The target is a Clp protease N-terminal domain-containing protein from Muribaculaceae.

Target sequence: TESQEAIQKAVELTRANGCQAIEPVHILKAVMSEGESLVKFIFAKTGANITTVNAAIDREIASQPKVSGGEPYLSRTSNDVLQRAIDIAKKQGDEYVTLEALLTALFEIASPASSILKDSGLTDKELKAAIEELRKGKKATDQSAEETYNSLNKYAINLNERARQGKLDPVIG

Starting minibinder: SPYLTKEDSEKLFSFLAENPSLTDEENVRIIEEVLDKKGIKDPAIKKIYILIFFNYLDEYRKANQ

Modelled complex:
Amino acid sequence: TESQEAIQKAVELTRANGCQAIEPVHILKAVMSEGESLVKFIFAKTGANITTVNAAIDREIASQPKVSGGEPYLSRTSNDVLQRAIDIAKKQGDEYVTLEALLTALFEIASPASSILKDSGLTDKELKAAIEELRKGKKATDQSAEETYNSLNKYAINLNERARQGKLDPVIG
Amino acid sequence: SPYLTKEDSEKLFSFLAENPSLTDEENVRIIEEVLDKKGIKDPAIKKIYILIFFNYLDEYRKANQ
């Protein structure tokens, strides 16, 4: 799903920028890129400028602490964002986290990412109204929720299978 | 809400990385057991953690091949 891709992208962004902690700003950057149509729709409704928001996100990511080595981990605030996104998706009858639930959670949970969104002119009322309009169109094309739920689990398994099927050439001296 | 701290994440990752003979199913089971012990019960957040650990394991193994 798009949300699975956004989470994966956030991990990649964290690593690529020399960060260890996966912060809400990495998740927001991923949503901006993986959810381009969603973002364009919402920002058009609110008048927010995508280029300005992306620049603010990039500046914030650049300011994050850098590490030499170490594996990414989910920060407490990012965990809170994800928990809230899950709660939102459940209340809406979704069995998976949607990009709109992620964006709403990023807006609601206090962090530099929420500040960037609010400074762009986005309001709670406008965000909710835009999402409701978007979801009316999506419901007409929605697929089986059970198949979507299982896709996240399958993706995790497929990633590990690719690692095992990767080029493992032992050094033979 | 409950979450994996940096220390918890590093310990879990080290265990998984040091045991490359474990199957995907065994890795998932171990990750879920740790999450359960830390109070992270929601299956949806568990799947996100699994995705993160598998992504990192994949990159680790590529770098050490």

All structures and binding outcomes here are computed predictions, untested by experiment.

## Tyrosine at position 9

The first candidate replaces a serine in the binder's first helix, S9Y, and predicted binding is weaker. Serine only grazes target Y73, whereas tyrosine lies against Y73 and L74 and hydrogen-bonds to the L74 backbone. However, the binder moves and its I52 loses target V11, so accommodating the large ring may cost more than it gains.

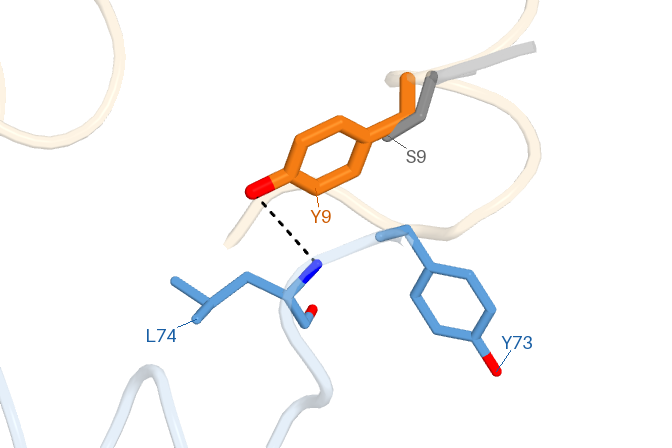
S9Y beside target Y73 and L74, with the old side chain gray, the new one orange and target residues blue. These views use one predicted model apiece and draw its polar contacts as dashes; only those that persist from model to model count as bonds in the text.

## Positions 4 and 51

L4Y/L51V is predicted to destabilize the complex severely. Originally, loop residue L4 brushes target L74, and L51 in the third helix rests on target I7. The candidate cannot be placed reliably, so its contacts are unknown and neither replacement can be singled out.

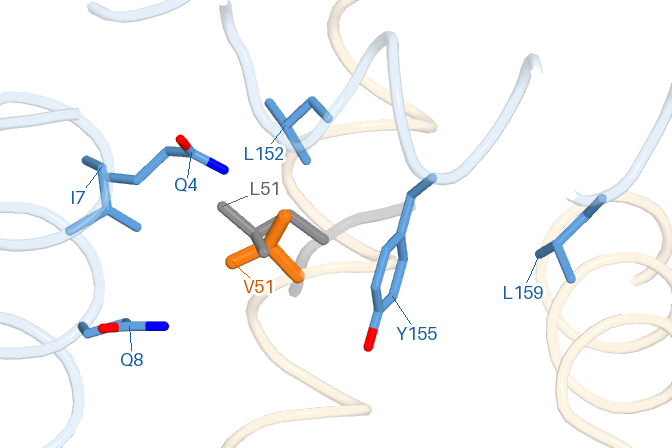
L51V with target Q4, I7, Q8 and Y155.

## Positions 6 and 54

With K6P/F54L, predicted affinity falls sharply. Proline keeps the lysine's contact with target Y73, while L54 skims target A156 and N160, where phenylalanine had no consistent partner. Proline may distort the first helix, or losing the phenylalanine may unsettle the binder's fold.

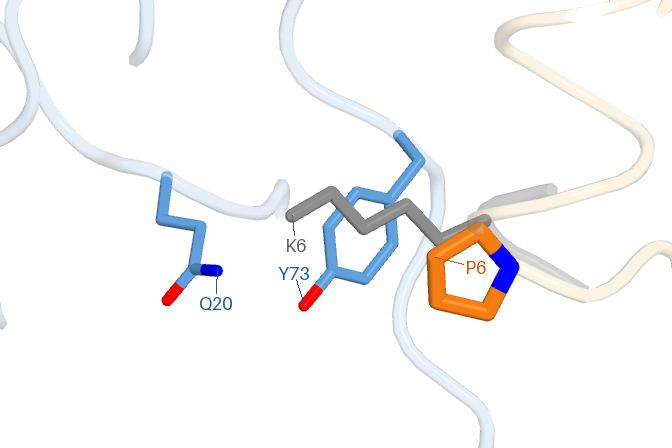
K6P near target Q20 and Y73.

## Histidine at position 9

S9H is predicted to stabilize the complex, and this candidate becomes the running best. Like tyrosine, histidine reaches target Y73 and L74 and hydrogen-bonds to the L74 backbone. The binder moves again, but its I52 keeps target V11. The smaller ring may supply the same interactions with less disturbance.

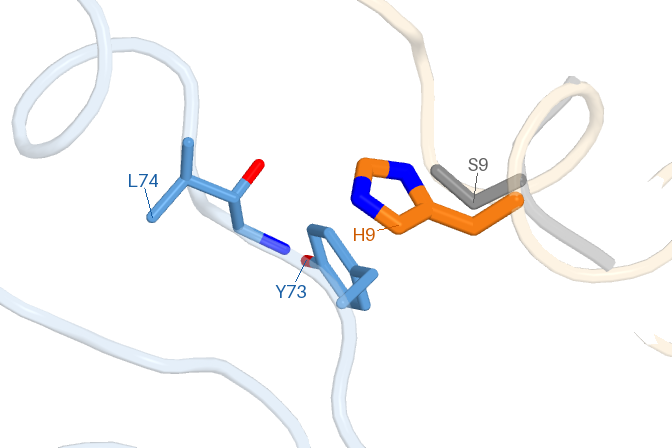
S9H alongside target Y73 and L74.

## Positions 6 and 42

Adding K6E/D42W to the running best makes the modelled interaction much weaker. E6 stays against target Y73 and gains a hydrogen bond to Q20. In a binder loop, W42 leans on target I86 and K90 but gives up the aspartate's salt bridge to K90. As the binder resettles, its L51 and I52 lose target Q4 and I7, respectively. These losses may outweigh the gains.

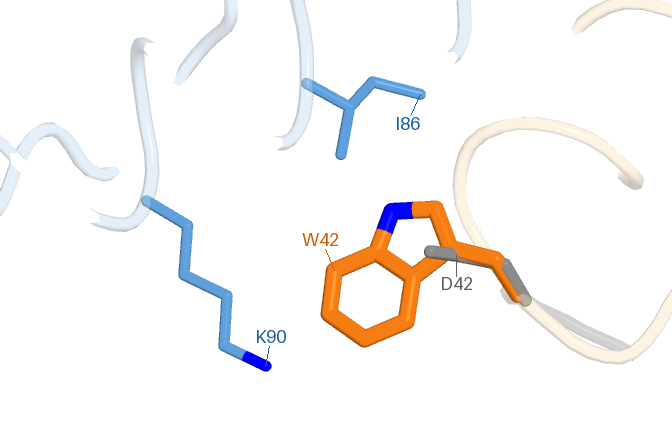
D42W by target I86 and K90, with the old binder overlaid on the new pose.

## Positions 6 and 51

K6E/L51K is expected to hurt considerably. E6 again touches target Y73 and bonds to Q20, while K51 retains the leucine's contacts with target Q4 and Q8 and adds a hydrogen bond to Q8. The contacts do not explain the drop. Charge reversal at position 6 is a suspect, being shared with the previous candidate, but is never tested alone.

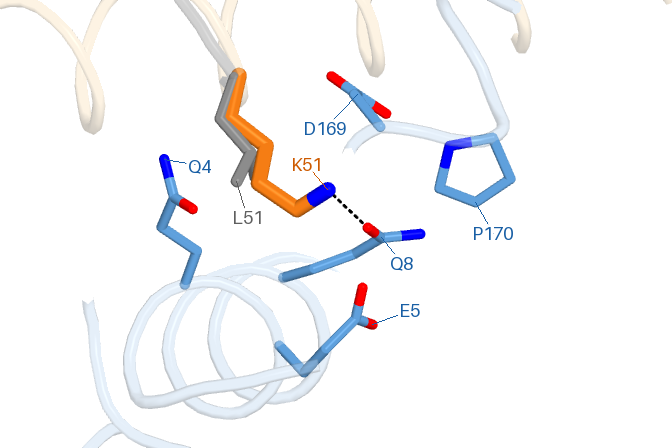
L51K near target Q4 and Q8, with the old binder overlaid on the new pose.

## Leucine at position 48

Predicted binding is far weaker with I48L. In the third helix, isoleucine sits against target I7 and L82; leucine keeps L82 but trades I7 for the polar Q4 as the binder repositions. The two side chains are equal in size and branch differently, suggesting that this hydrophobic patch is particular about shape.

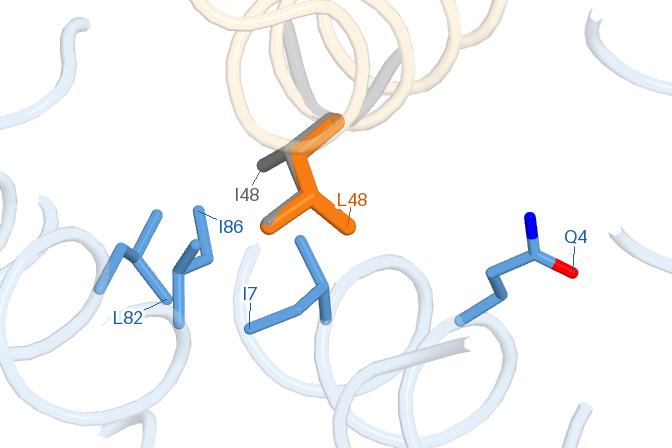
I48L among target Q4, I7, L82 and I86, with the old binder overlaid on the new pose.

## Positions 9 and 56

The next candidate carries H9V/Y56W, and predicted affinity falls steeply. Valine still touches target Y73 but loses L74, and its side chain cannot hydrogen-bond. In the third helix, Y56 contacts target E71 and P72 and bonds to the P72 backbone, whereas tryptophan only rests on P72. Binder N55 also loses its bond to target R15. Either replacement could be responsible.

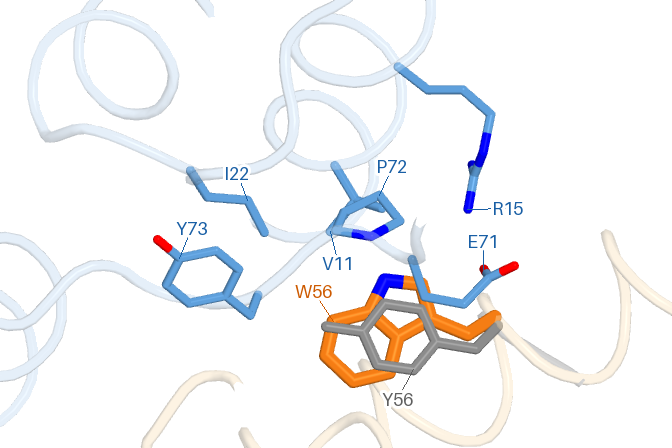
Y56W near target R15, E71 and P72, with the old binder overlaid on the new pose.

## Lysine at position 56

Y56K is predicted to destabilize the complex. Lysine preserves the tyrosine's contacts with target E71 and P72, including the backbone hydrogen bond, so these offer no explanation. Perhaps a charged group is costly to tuck in here, near target R15.

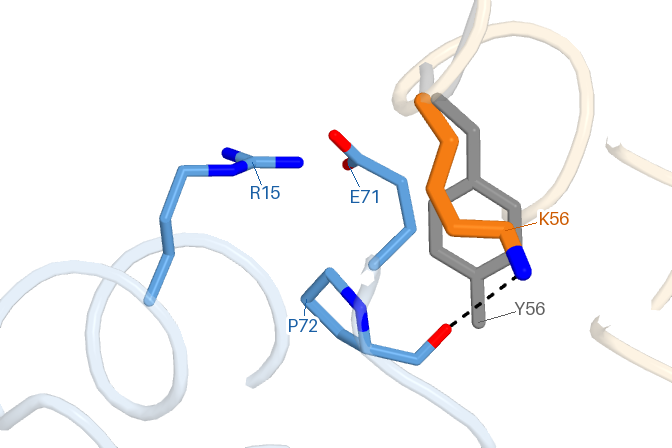
Y56K with target R15, E71 and P72, the old binder overlaid on the new pose.

## Methionine at position 56

Y56M leaves predicted binding about the same, and the running best keeps its tyrosine. Methionine touches target P72 but gives up E71 and the backbone bond, while a change in position lets binder E10 hydrogen-bond to target Q20. The tyrosine's hydrogen bond appears dispensable.

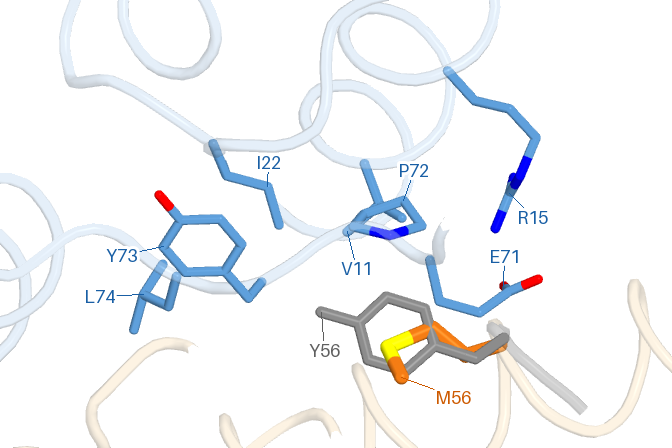
Y56M amid target V11, R15, E71 and P72.

## Positions 45 and 60

The modelled interaction gets weaker with I45S/Y60T, both in the third helix. Serine exchanges the isoleucine's hydrophobic contacts with target L82 and I86 for a hydrogen bond to Q83. Neither residue at position 60 engages the target consistently. Despite gains elsewhere, binder H9 loses target L74 and binder I48 loses target I7. Thinner hydrophobic packing is a plausible cause, though Y60T may contribute.

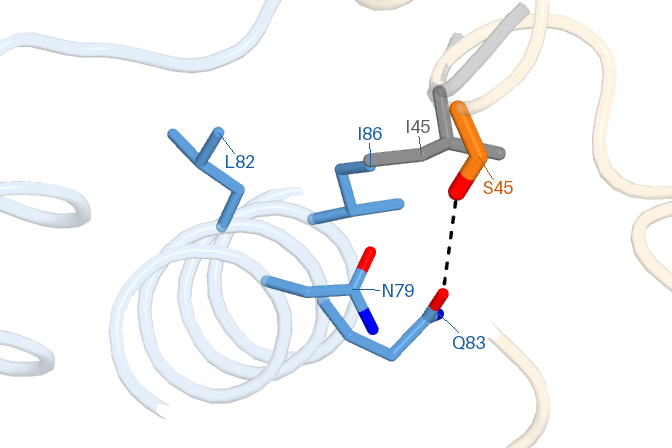
I45S facing target L82, Q83 and I86.

## Positions 13 and 52

F13A/I52E is expected to hurt badly. In the running best, first-helix F13 lies against target E71, and third-helix I52 nestles among target I7, V11 and L74. No dependable bound arrangement emerges for the candidate. Burying a glutamate among hydrophobic side chains would be costly, but removing the phenylalanine ring could matter too.

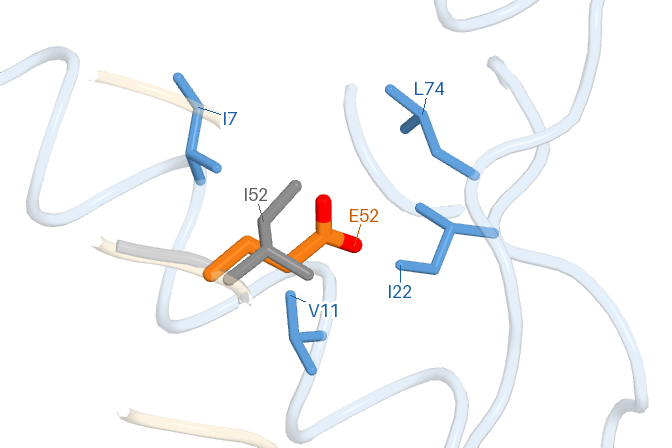
I52E with target I7, V11, I22 and L74, the variant overlaid on the earlier design's pose.

## Positions 56 and 59

With Y56L/E59R, predicted affinity rises, making this the new running best, with H9 retained. Leucine keeps target P72 while dropping E71 and the backbone bond. Further along the helix, R59 lies against target R15 as glutamate did, despite now pairing like charges. The binder adjusts, its E10 gaining a bond to target Q20 and its N55 losing one to R15. Leucine may fit more comfortably, but the contacts do not clearly explain the gain, and neither replacement is tested alone.

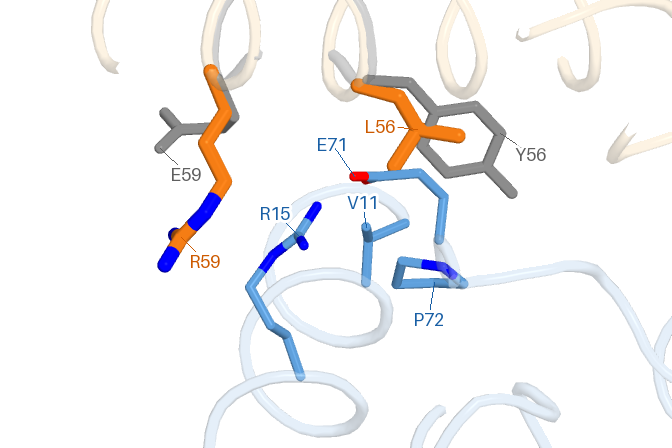
Y56L/E59R by target V11, R15, E71 and P72, with the old binder overlaid on the new pose.

## Positions 45 and 56

I45M/L56M makes little difference to predicted affinity and is not carried forward. Where I45 now touches only target I86, methionine also reaches N79, L82 and Q83. M56 adds target E71 to the leucine's P72 contact. The extra reach may be offset by the cost of holding flexible side chains still.

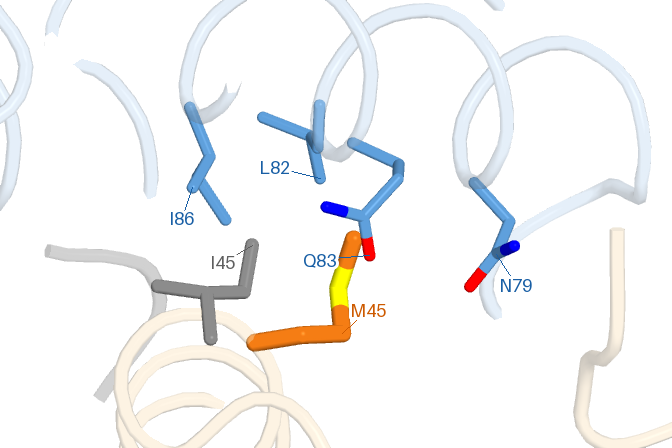
I45M with target N79, L82, Q83 and I86.

## Valine at position 25

The modelled interaction is essentially unchanged by E25V, so the running best stands. This second-helix glutamate touches target L159, while valine finds no lasting partner. That contact seems to contribute little.

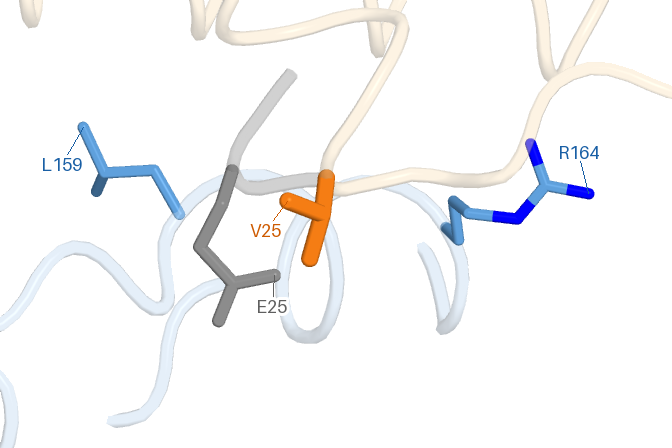
E25V near target L159 and R164.

## Arginine at position 25

E25R is expected neither to help nor to hurt appreciably, and it is set aside. Arginine contacts target Q165 in place of L159. With acidic, basic and hydrophobic side chains faring alike, this position appears peripheral.

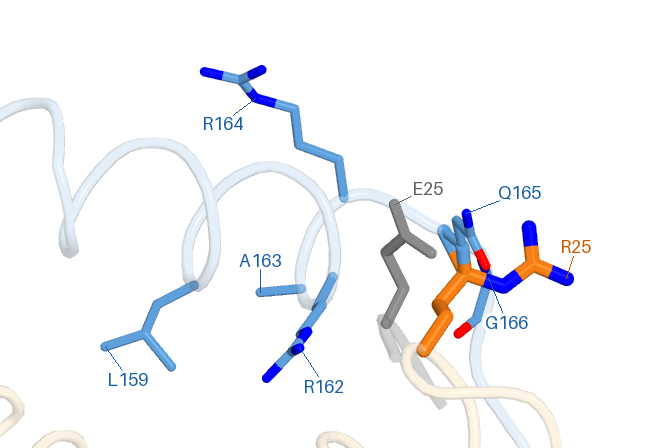
E25R near target L159 and Q165.

## Arginine at position 51

Predicted binding holds roughly steady with L51R, which is not adopted. Leucine touches target Q4, I7, Q8 and Y155, whereas arginine keeps only Q4, and binder I48 loses target I7 as well. The contacts do not explain this tolerance, though arginine's length may let its charge reach water.

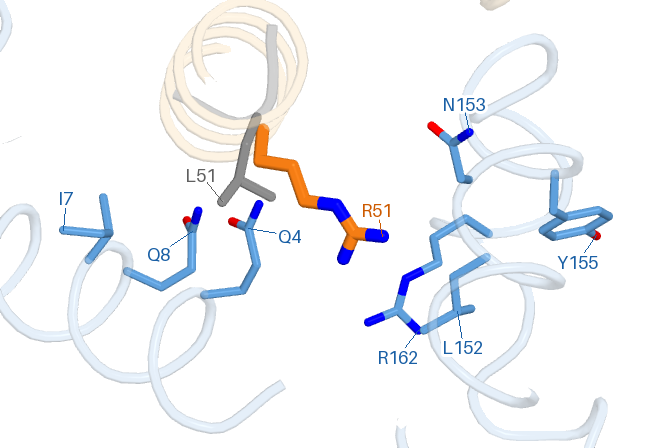
L51R among target Q4, I7, Q8 and Y155.

## What the target wants

The best design overall carries S9H/Y56L/E59R. Its modelled interface is confident, and its predicted binding is much stronger than the starting design's.

Final sequence: SPYLTKEDHEKLFSFLAENPSLTDEENVRIIEEVLDKKGIKDPAIKKIYILIFFNLLDRYRKANQ

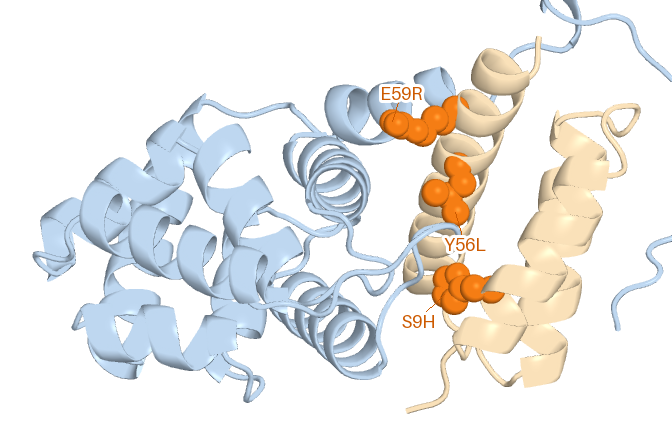
The final complex, with the target pale blue, the binder pale orange and the replaced side chains as orange spheres.

The predictions favor a hydrophobic face on the binder's third helix, with I45, I48, Y49 and I52 covering target I7, V11, L74, L82 and I86. Keep isoleucine at position 48, where even leucine fares poorly. Candidates with serine at 45 or glutamate at 52 also fall back, though each includes another replacement.

Around the target's E71–L74 loop, the predictions favor histidine over serine or tyrosine at binder position 9, bonding to the L74 backbone. Position 56 suits an uncharged side chain against target P72: tyrosine and methionine are comparable, lysine is less favorable, and leucine paired with R59 does best.

Polar links complete the modelled interface, joining binder E10 to target Q20, binder Y49 and the P2 backbone to target N79, and binder D42 to target K90. K6 and D42 are safest left alone, although the evidence comes only from paired replacements. Position 25 is permissive, and 51 accepts arginine. Avoid adding contacts for their own sake, since the predictions seem to care more about how well each side chain fits.